Side-chain requirements of a nanobody designed against immunity protein 53

The target was immunity protein 53 of a polymorphic toxin system from Bacteroidota, possibly represented here by a single domain. Its modelled binding site spanned several strands, adjoining loops and a helix, and mixed aromatic, aliphatic and charged residues.

Target sequence: MIKWLQNWYYQLCDGEWEHQNRIRIETIDNPGWSIEIDISKCGSDILPKSWTLYELSDNNWIGFKIHDRIFYAAGDSFKLEVLISLFRELTEKGEIKEEYIWSIINSK

Starting nanobody sequence: QVQLVESGGGSVQAGGSLRLSCAASGRTFSIYYMAWFRQAPGKERENVAVILWSEPFTYYAESVKGRFTISRDNAKNTVYLQMNSLKPEDTAVYYCAARLEAEDDYSFDPTSYYWGQGTQVTVSS

Predicted starting complex, target first:
């Protein structure tokens, strides 16, 4: 997943986008991970989505939202690659369907 | 606010069946999904099954897949867990839980589950 994210970032760099936009990956006090990715150069048909949390246990959860052309996602300590997989699904399909979310929640 | 009341627990022999019910009341229009969890003595509470409130999607823990079926009746605000081919290791307190839609589009904080009181299921050999 990391190589995919690197290539996606590289393909977006055009001398302009990378000055105004960023990918942010942080640890959060749950514990867990959060990612924040500007999607302004992704397809305009990607719709906003309210924060939704998918939780199987205190140690097995993911959530995301799409707001103001930014993808926000968070998950437990072992979800970093899963969060990137959610983003990849969004870029490739234009949406993230419920069946996809529940299919990857146990991937660590 | 949502209130959840479980029923249908009891004792059964291995290979038997039970059907649990969970009646929801209050702000039920805000429910995003319902779930069943269970907790055996000395173990952590674990997810058993999930059903989306407004879509035909279900999820099952691997340990119950093919034996348990979650279903809902939105007109009655009720979720069911049909438990077939019961094993002694299915012995636990079973809890109904509800996840509501987020009220704040900007929040990263997880919304807590609303929980029922629990119903005991005992499976003897």
């Amino acid at each position: 997943m990391i190589k995919w994210l690197q290539n996606w970032y590289y393909q977006l760099c055009d001398g302009e986008w990378e000055h105004q936009n960023r990918i942010r990956i942080e640890t959060i006090d749950n514990p867990g991970w959060s990612i924040e990715i500007d999607i302004s150069k992704c397809g305009s048909d990607i719709l906003p989505k309210s924060w939704t949390l998918y939780e199987l246990s205190d140690n097995n959860w993911i959530g995301f939202k799409i707001h103001d052309r930014i993808f926000y996602a968070a998950g437990d300590s072992f979800k970093l690659e899963v969060l990137i997989s959610l983003f990849r699904e969004l870029t490739e399909k234009g949406e993230i369907k419920e069946e996809y979310i529940w299919s990857i929640i146990n991937s660590k | 606010q949502v209130q959840l009341v479980e029923s249908g627990g009891g004792s059964v022999q291995a290979g038997g069946s039970l059907r649990l019910s969970c009646a929801a009341s209050g702000r039920t229009f805000s429910i995003y999904y319902m779930a069943w969890f269970r907790q055996a003595p000395g173990k952590e509470r674990e997810n058993v099954a999930v059903i989306l409130w407004s879509e035909p999607f279900t999820y099952y823990a691997e340990s119950v897949k093919g034996r348990f079926t979650i279903s809902r009746d939105n007109a009655k605000n009720t979720v069911y867990l049909q438990m077939n081919s019961l094993k002694p290791e299915d012995t636990a307190v079973y809890y109904c839980a509800a996840r509501l839609e987020a009220e704040d589009d900007y929040s990263f904080d997880p919304t807590s589950y609303y929980w029922g009181q629990g119903t005991q299921v005992t499976v003897s050999s």

Residues were numbered sequentially along each chain, not by an antibody scheme. All structures and binding outcomes were computational estimates, and none was measured. Each design introduced mutations into the best binder so far, termed the incumbent.

The first design combined Y32K and P110G. In CDR1, Tyr32 had rested against target Thr52, Tyr54 and Glu98, hydrogen bonding to the latter two, while Pro110 in CDR3 had grazed target Asn30 and Leu53. This binder was predicted to outbind the starting design and became the incumbent. Lys32 kept the Thr52 contact and formed a salt bridge with Glu98, despite lying near target Lys49, and Gly110 only brushed target Trp51. The charge pair may have helped, but neither mutation was tested alone.

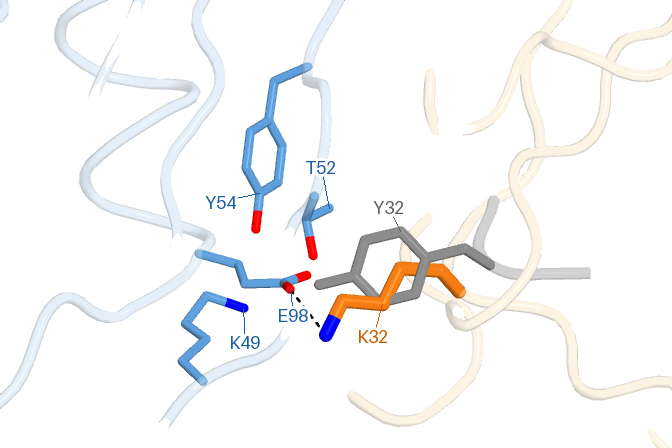
Y32K beside target Lys49, Thr52, Tyr54 and Glu98, with the old side chain gray, the new one orange and target residues blue. Dashes in these pictures mark polar contacts in a single prediction; the discussion ignores those that don't recur across predictions.

Y59W and D109P came next. Tyr59 in CDR2 had contacted target Leu56 and hydrogen bonded to target Asn106, whereas Asp109 in CDR3 had scarcely reached target Trp51. Predicted affinity was far lower than the incumbent's. No reliable binding geometry emerged, so the effects of a larger ring and a stiffer loop could not be separated.

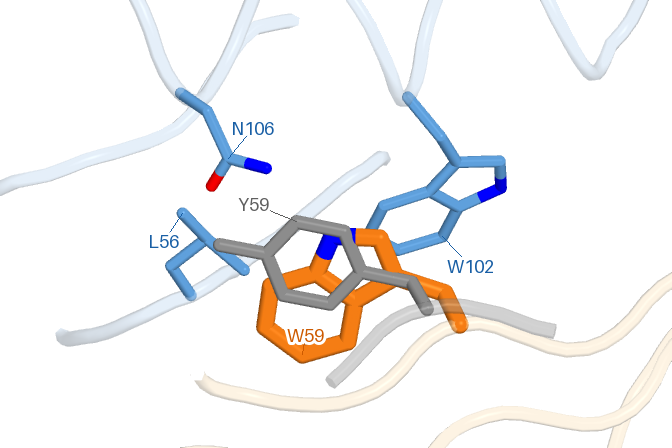
Y59W beside target Leu56, Trp102 and Asn106.

Y113W altered a CDR3 tyrosine that had lain against target Glu55 and hydrogen bonded to its backbone. The modelled grip loosened greatly, and the binder's placement became uncertain. Tryptophan is bulkier and lacks the hydroxyl, either of which might have mattered.

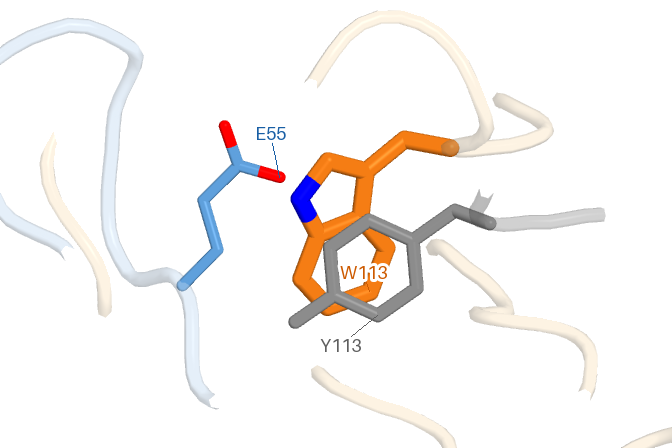
Y113W beside target Glu55.

R99Q replaced a CDR3 arginine that had touched target Leu53, hydrogen bonded to its backbone and formed a salt bridge with target Glu55. This binder was predicted to underperform the incumbent. Gln99 preserved both Leu53 interactions and added contact with target Thr52, but the salt bridge disappeared, as did that between binder Lys32 and target Glu98. In these surroundings, the added contacts apparently did not repay the lost charge pairs.

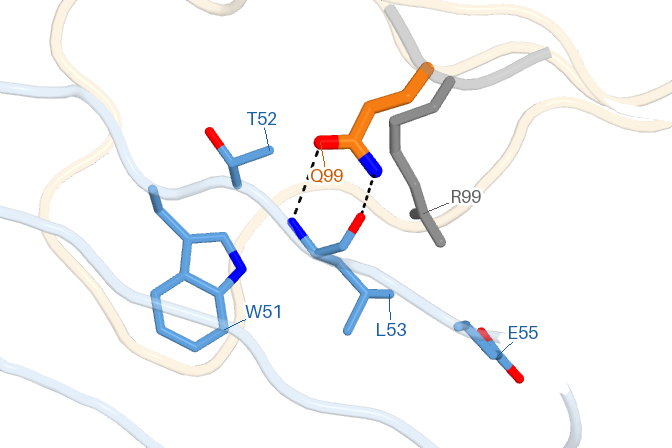
R99Q beside target Trp51, Thr52, Leu53 and Glu55.

V50Y was paired with E101I. Val50 in CDR2 had touched target Trp102, and Glu101 in CDR3 had lacked a consistent partner. Computed affinity fell far below the incumbent's, with no dependable model of the contacts to explain why.

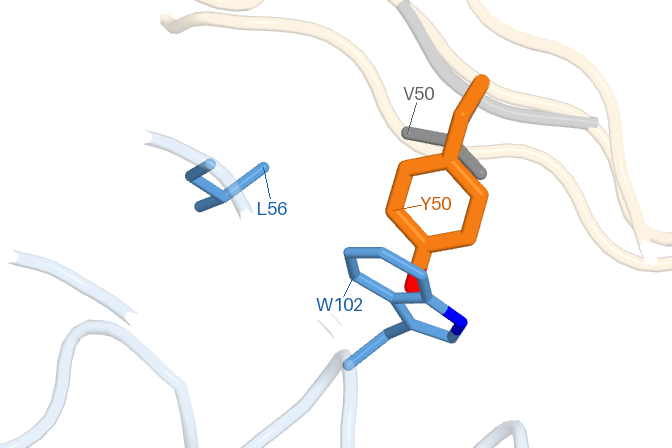
V50Y, overlaid on the earlier design's pose, beside target Leu56 and Trp102.

Y113H put a smaller polar ring in place of the tyrosine contacting target Glu55. The predicted hold was much weakened, and the pose was unresolved. Histidine can form hydrogen bonds but perhaps could not reach the same backbone group.

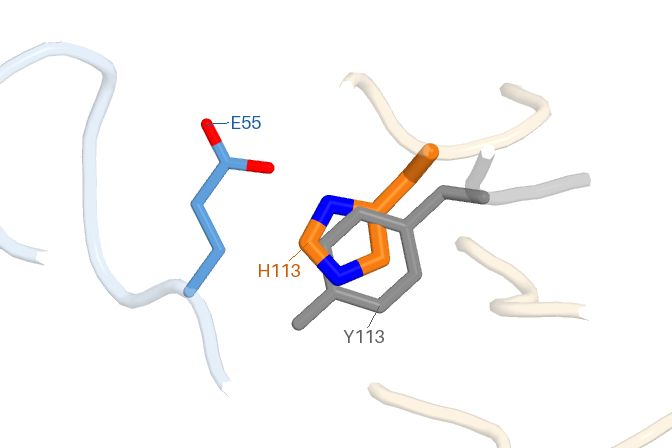
Y113H beside target Glu55.

Y113L exchanged that same partner of target Glu55 for an aliphatic side chain. This binder was predicted to fall far short of the incumbent and could not be placed with confidence. The incumbent's arrangement seemed to depend on the tyrosine's ring, its hydrogen bond or both.

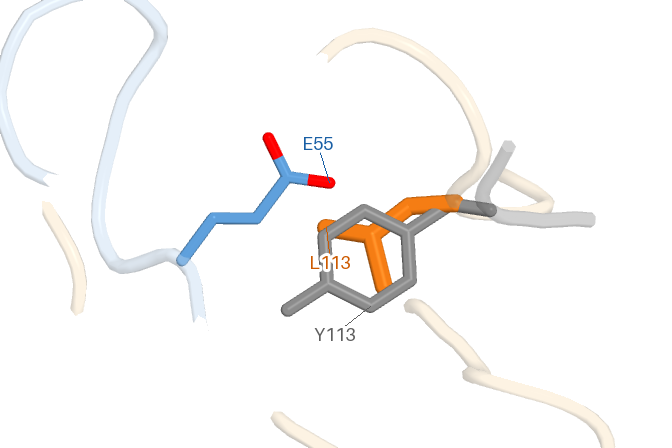
Y113L beside target Glu55.

S107N, T111S and Y113L were then combined in CDR3. Ser107 had made a backbone hydrogen bond to target Lys65, Thr111 had grazed target Leu53, and Tyr113 had engaged target Glu55. Expected affinity was far lower, with no settled pose. Y113L alone had produced such a loss, so little could be inferred about its companions.

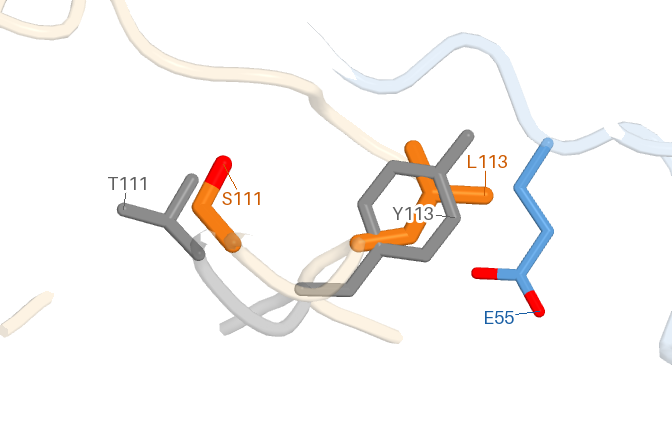
T111S and Y113L with target Glu55.

F57R and T111Y changed a CDR2 phenylalanine lying on target Glu99 and Trp102, together with the threonine near target Leu53. The computed grip slackened sharply, leaving the geometry uncertain. Replacing a ring on the helix with a charged group may have been costly, although added bulk at binder position 111 could also have contributed.

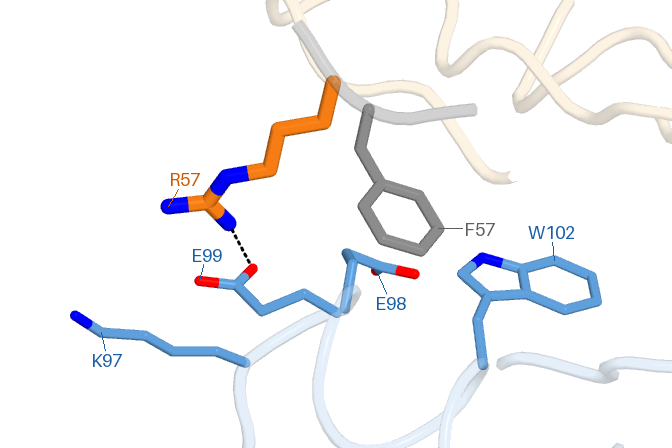
F57R beside target Lys97, Glu98, Glu99 and Trp102.

Another design joined V50Y, Y59W and S107N, at positions that had contacted target Trp102, Leu56 with Asn106, and Lys65, respectively. It was predicted to bind far less well than the incumbent. Without a trustworthy pose, the cause remained open.

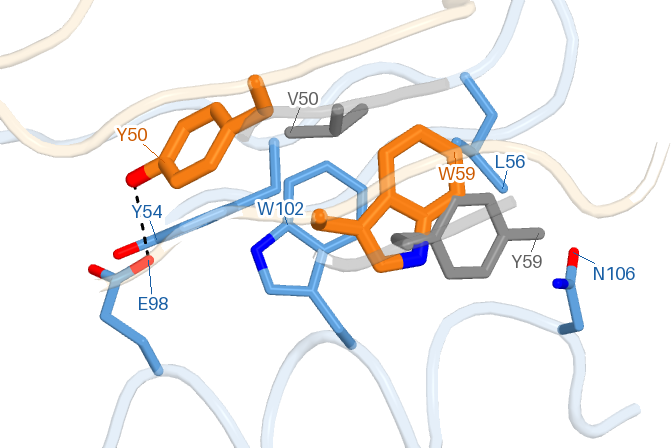
Y59W and V50Y beside target Tyr54, Leu56, Glu98, Trp102 and Asn106.

Y33R, F108L and Y113E replaced three aromatic residues. Tyr33 in CDR1 had hydrogen bonded to the target's Leu53 backbone and touched its Tyr54 and Trp102. Phe108 in CDR3 had met target Trp51 and Tyr72, and Tyr113 had met target Glu55. Predicted affinity was far lower, and no clear pose was obtained. Lost ring packing and a new negative charge near Glu55 were both plausible causes.

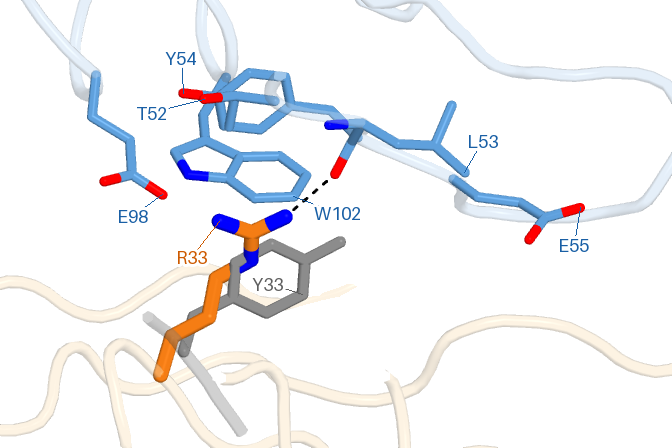
Y33R beside target Thr52, Leu53, Tyr54, Glu55, Glu98 and Trp102.

Y59W and E101I altered the tyrosine contacting target Leu56 and Asn106 and the glutamate without a steady partner. The modelled hold was greatly loosened. The complex was too uncertain to supply a reason.

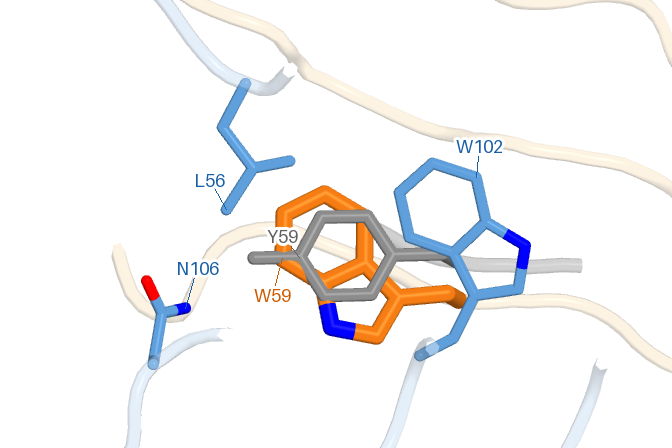
Y59W with target Leu56, Trp102 and Asn106.

Y59V instead shortened that partner of target Leu56 and Asn106. This binder was predicted to roughly match the incumbent, which was retained. Val59 contacted target Trp102 and Asn106, and binder Tyr60 gained a backbone hydrogen bond to Asn106, possibly compensating for the missing hydroxyl.

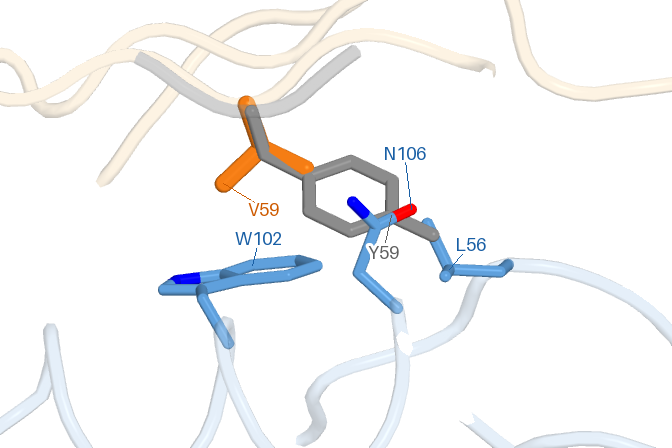
Y59V beside target Leu56, Trp102 and Asn106.

E55K was combined with Y113N. The binder's own Glu55, in CDR2, had sat near the like charge of target Glu99, while Tyr113 had engaged the target's Glu55. Computed affinity was far below the incumbent's, without a reliable pose. The earlier losses at binder position 113 suggested that Y113N could have masked any benefit of the charge reversal.

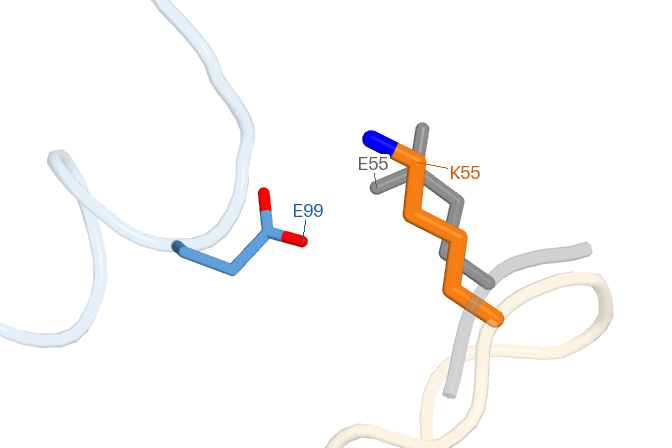
Binder mutation E55K beside target Glu99.

V50Y, Y59W and R99Q were introduced together. Val50 had touched target Trp102, Tyr59 target Leu56 and Asn106, and Arg99 target Leu53 and Glu55. The predicted grip tightened, and this design became the incumbent. In a shifted pose, Tyr50 lay against target Tyr54, Glu98 and Trp102 and hydrogen bonded to Glu98, while Trp59 contacted Leu56 and Trp102. Gln99 touched target Thr52 and hydrogen bonded to the backbone of the flanking Trp51 and Leu53. Binder Lys32 traded its salt bridge for hydrogen bonds to the target's Ser50, Thr52 and Trp51 backbone.

R99Q had been unfavorable alone, as had the two larger rings alongside S107N. The mutations therefore probably cooperated, perhaps because glutamine permitted a pose in which the rings fitted, although their individual contributions were not isolated.

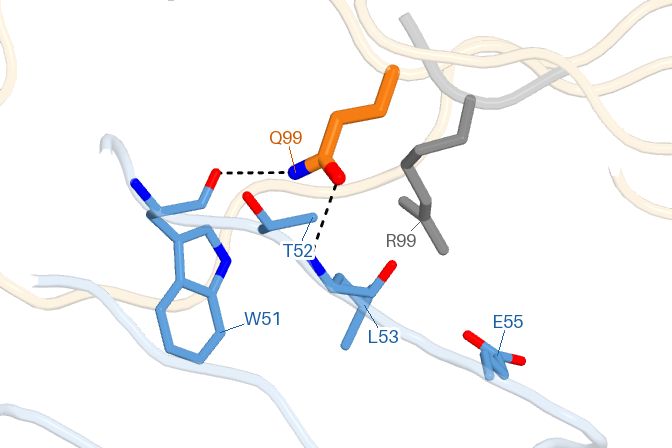
R99Q with target Trp51, Thr52, Leu53 and Glu55.

Y113L was applied to this incumbent, in which Tyr113 had contacted target Leu53 and Glu55 and hydrogen bonded to the backbone of both. The resulting binder was predicted to outbind the incumbent and replaced it. Leu113 nestled against target Leu53, as did binder Tyr33, which left target Thr52. The shifted interface may have made the tyrosine's hydrogen bonds dispensable and rewarded compact hydrophobic packing, reversing the earlier effect of the same mutation.

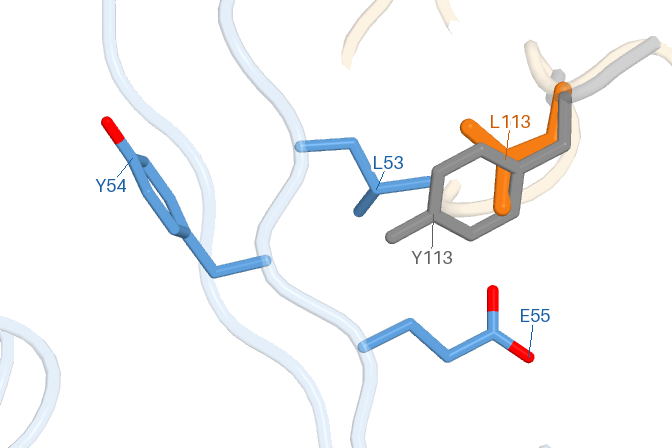
Y113L beside target Leu53, Tyr54 and Glu55.

This design was the best overall, carrying Y32K, V50Y, Y59W, R99Q, P110G and Y113L. Its interface was modelled with confidence, and its predicted binding far exceeded that of the starting nanobody.

Final sequence: QVQLVESGGGSVQAGGSLRLSCAASGRTFSIKYMAWFRQAPGKERENVAYILWSEPFTWYAESVKGRFTISRDNAKNTVYLQMNSLKPEDTAVYYCAAQLEAEDDYSFDGTSLYWGQGTQVTVSS

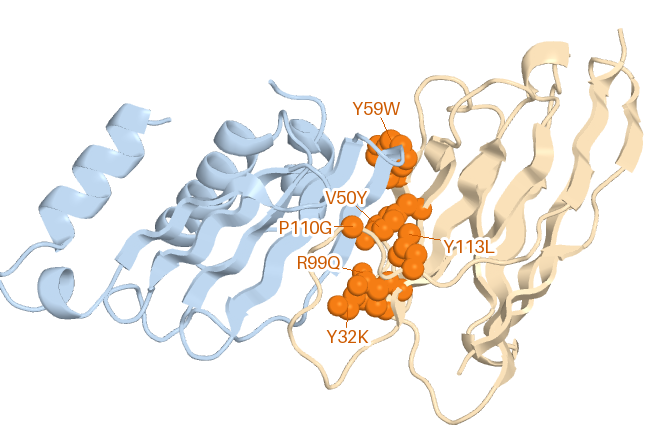
The final complex, with the target pale blue, the binder pale orange and side chains differing from the start as orange spheres.

Taken together, the predictions favored hydrogen-bonding side chains along target Ser50 to Leu53, supplied by binder Lys32, Tyr33 and Gln99. They favored aromatic residues around target Trp102, namely binder Tyr50, Phe57 and Trp59, although valine at position 59 was tolerated in the earlier pose. Hydrophobic binder residues Phe108 and Leu113 covered target Trp51 and Leu53, respectively. Framework residues Phe37, Glu44, Arg45 and Asn47 engaged target Glu55 to Asp58, but were never varied.

The predictions disfavored replacing binder Tyr113 in the earlier pose, introducing Gln99 alone, or enlarging positions 50 and 59 in the combinations that retained Arg99. Designs lacking the rings at binder positions 33, 57 or 108 also fared poorly, though always with other mutations present. The preferred arrangement took Tyr50, Trp59 and Gln99 as a set, with leucine at position 113 only once that set was in place.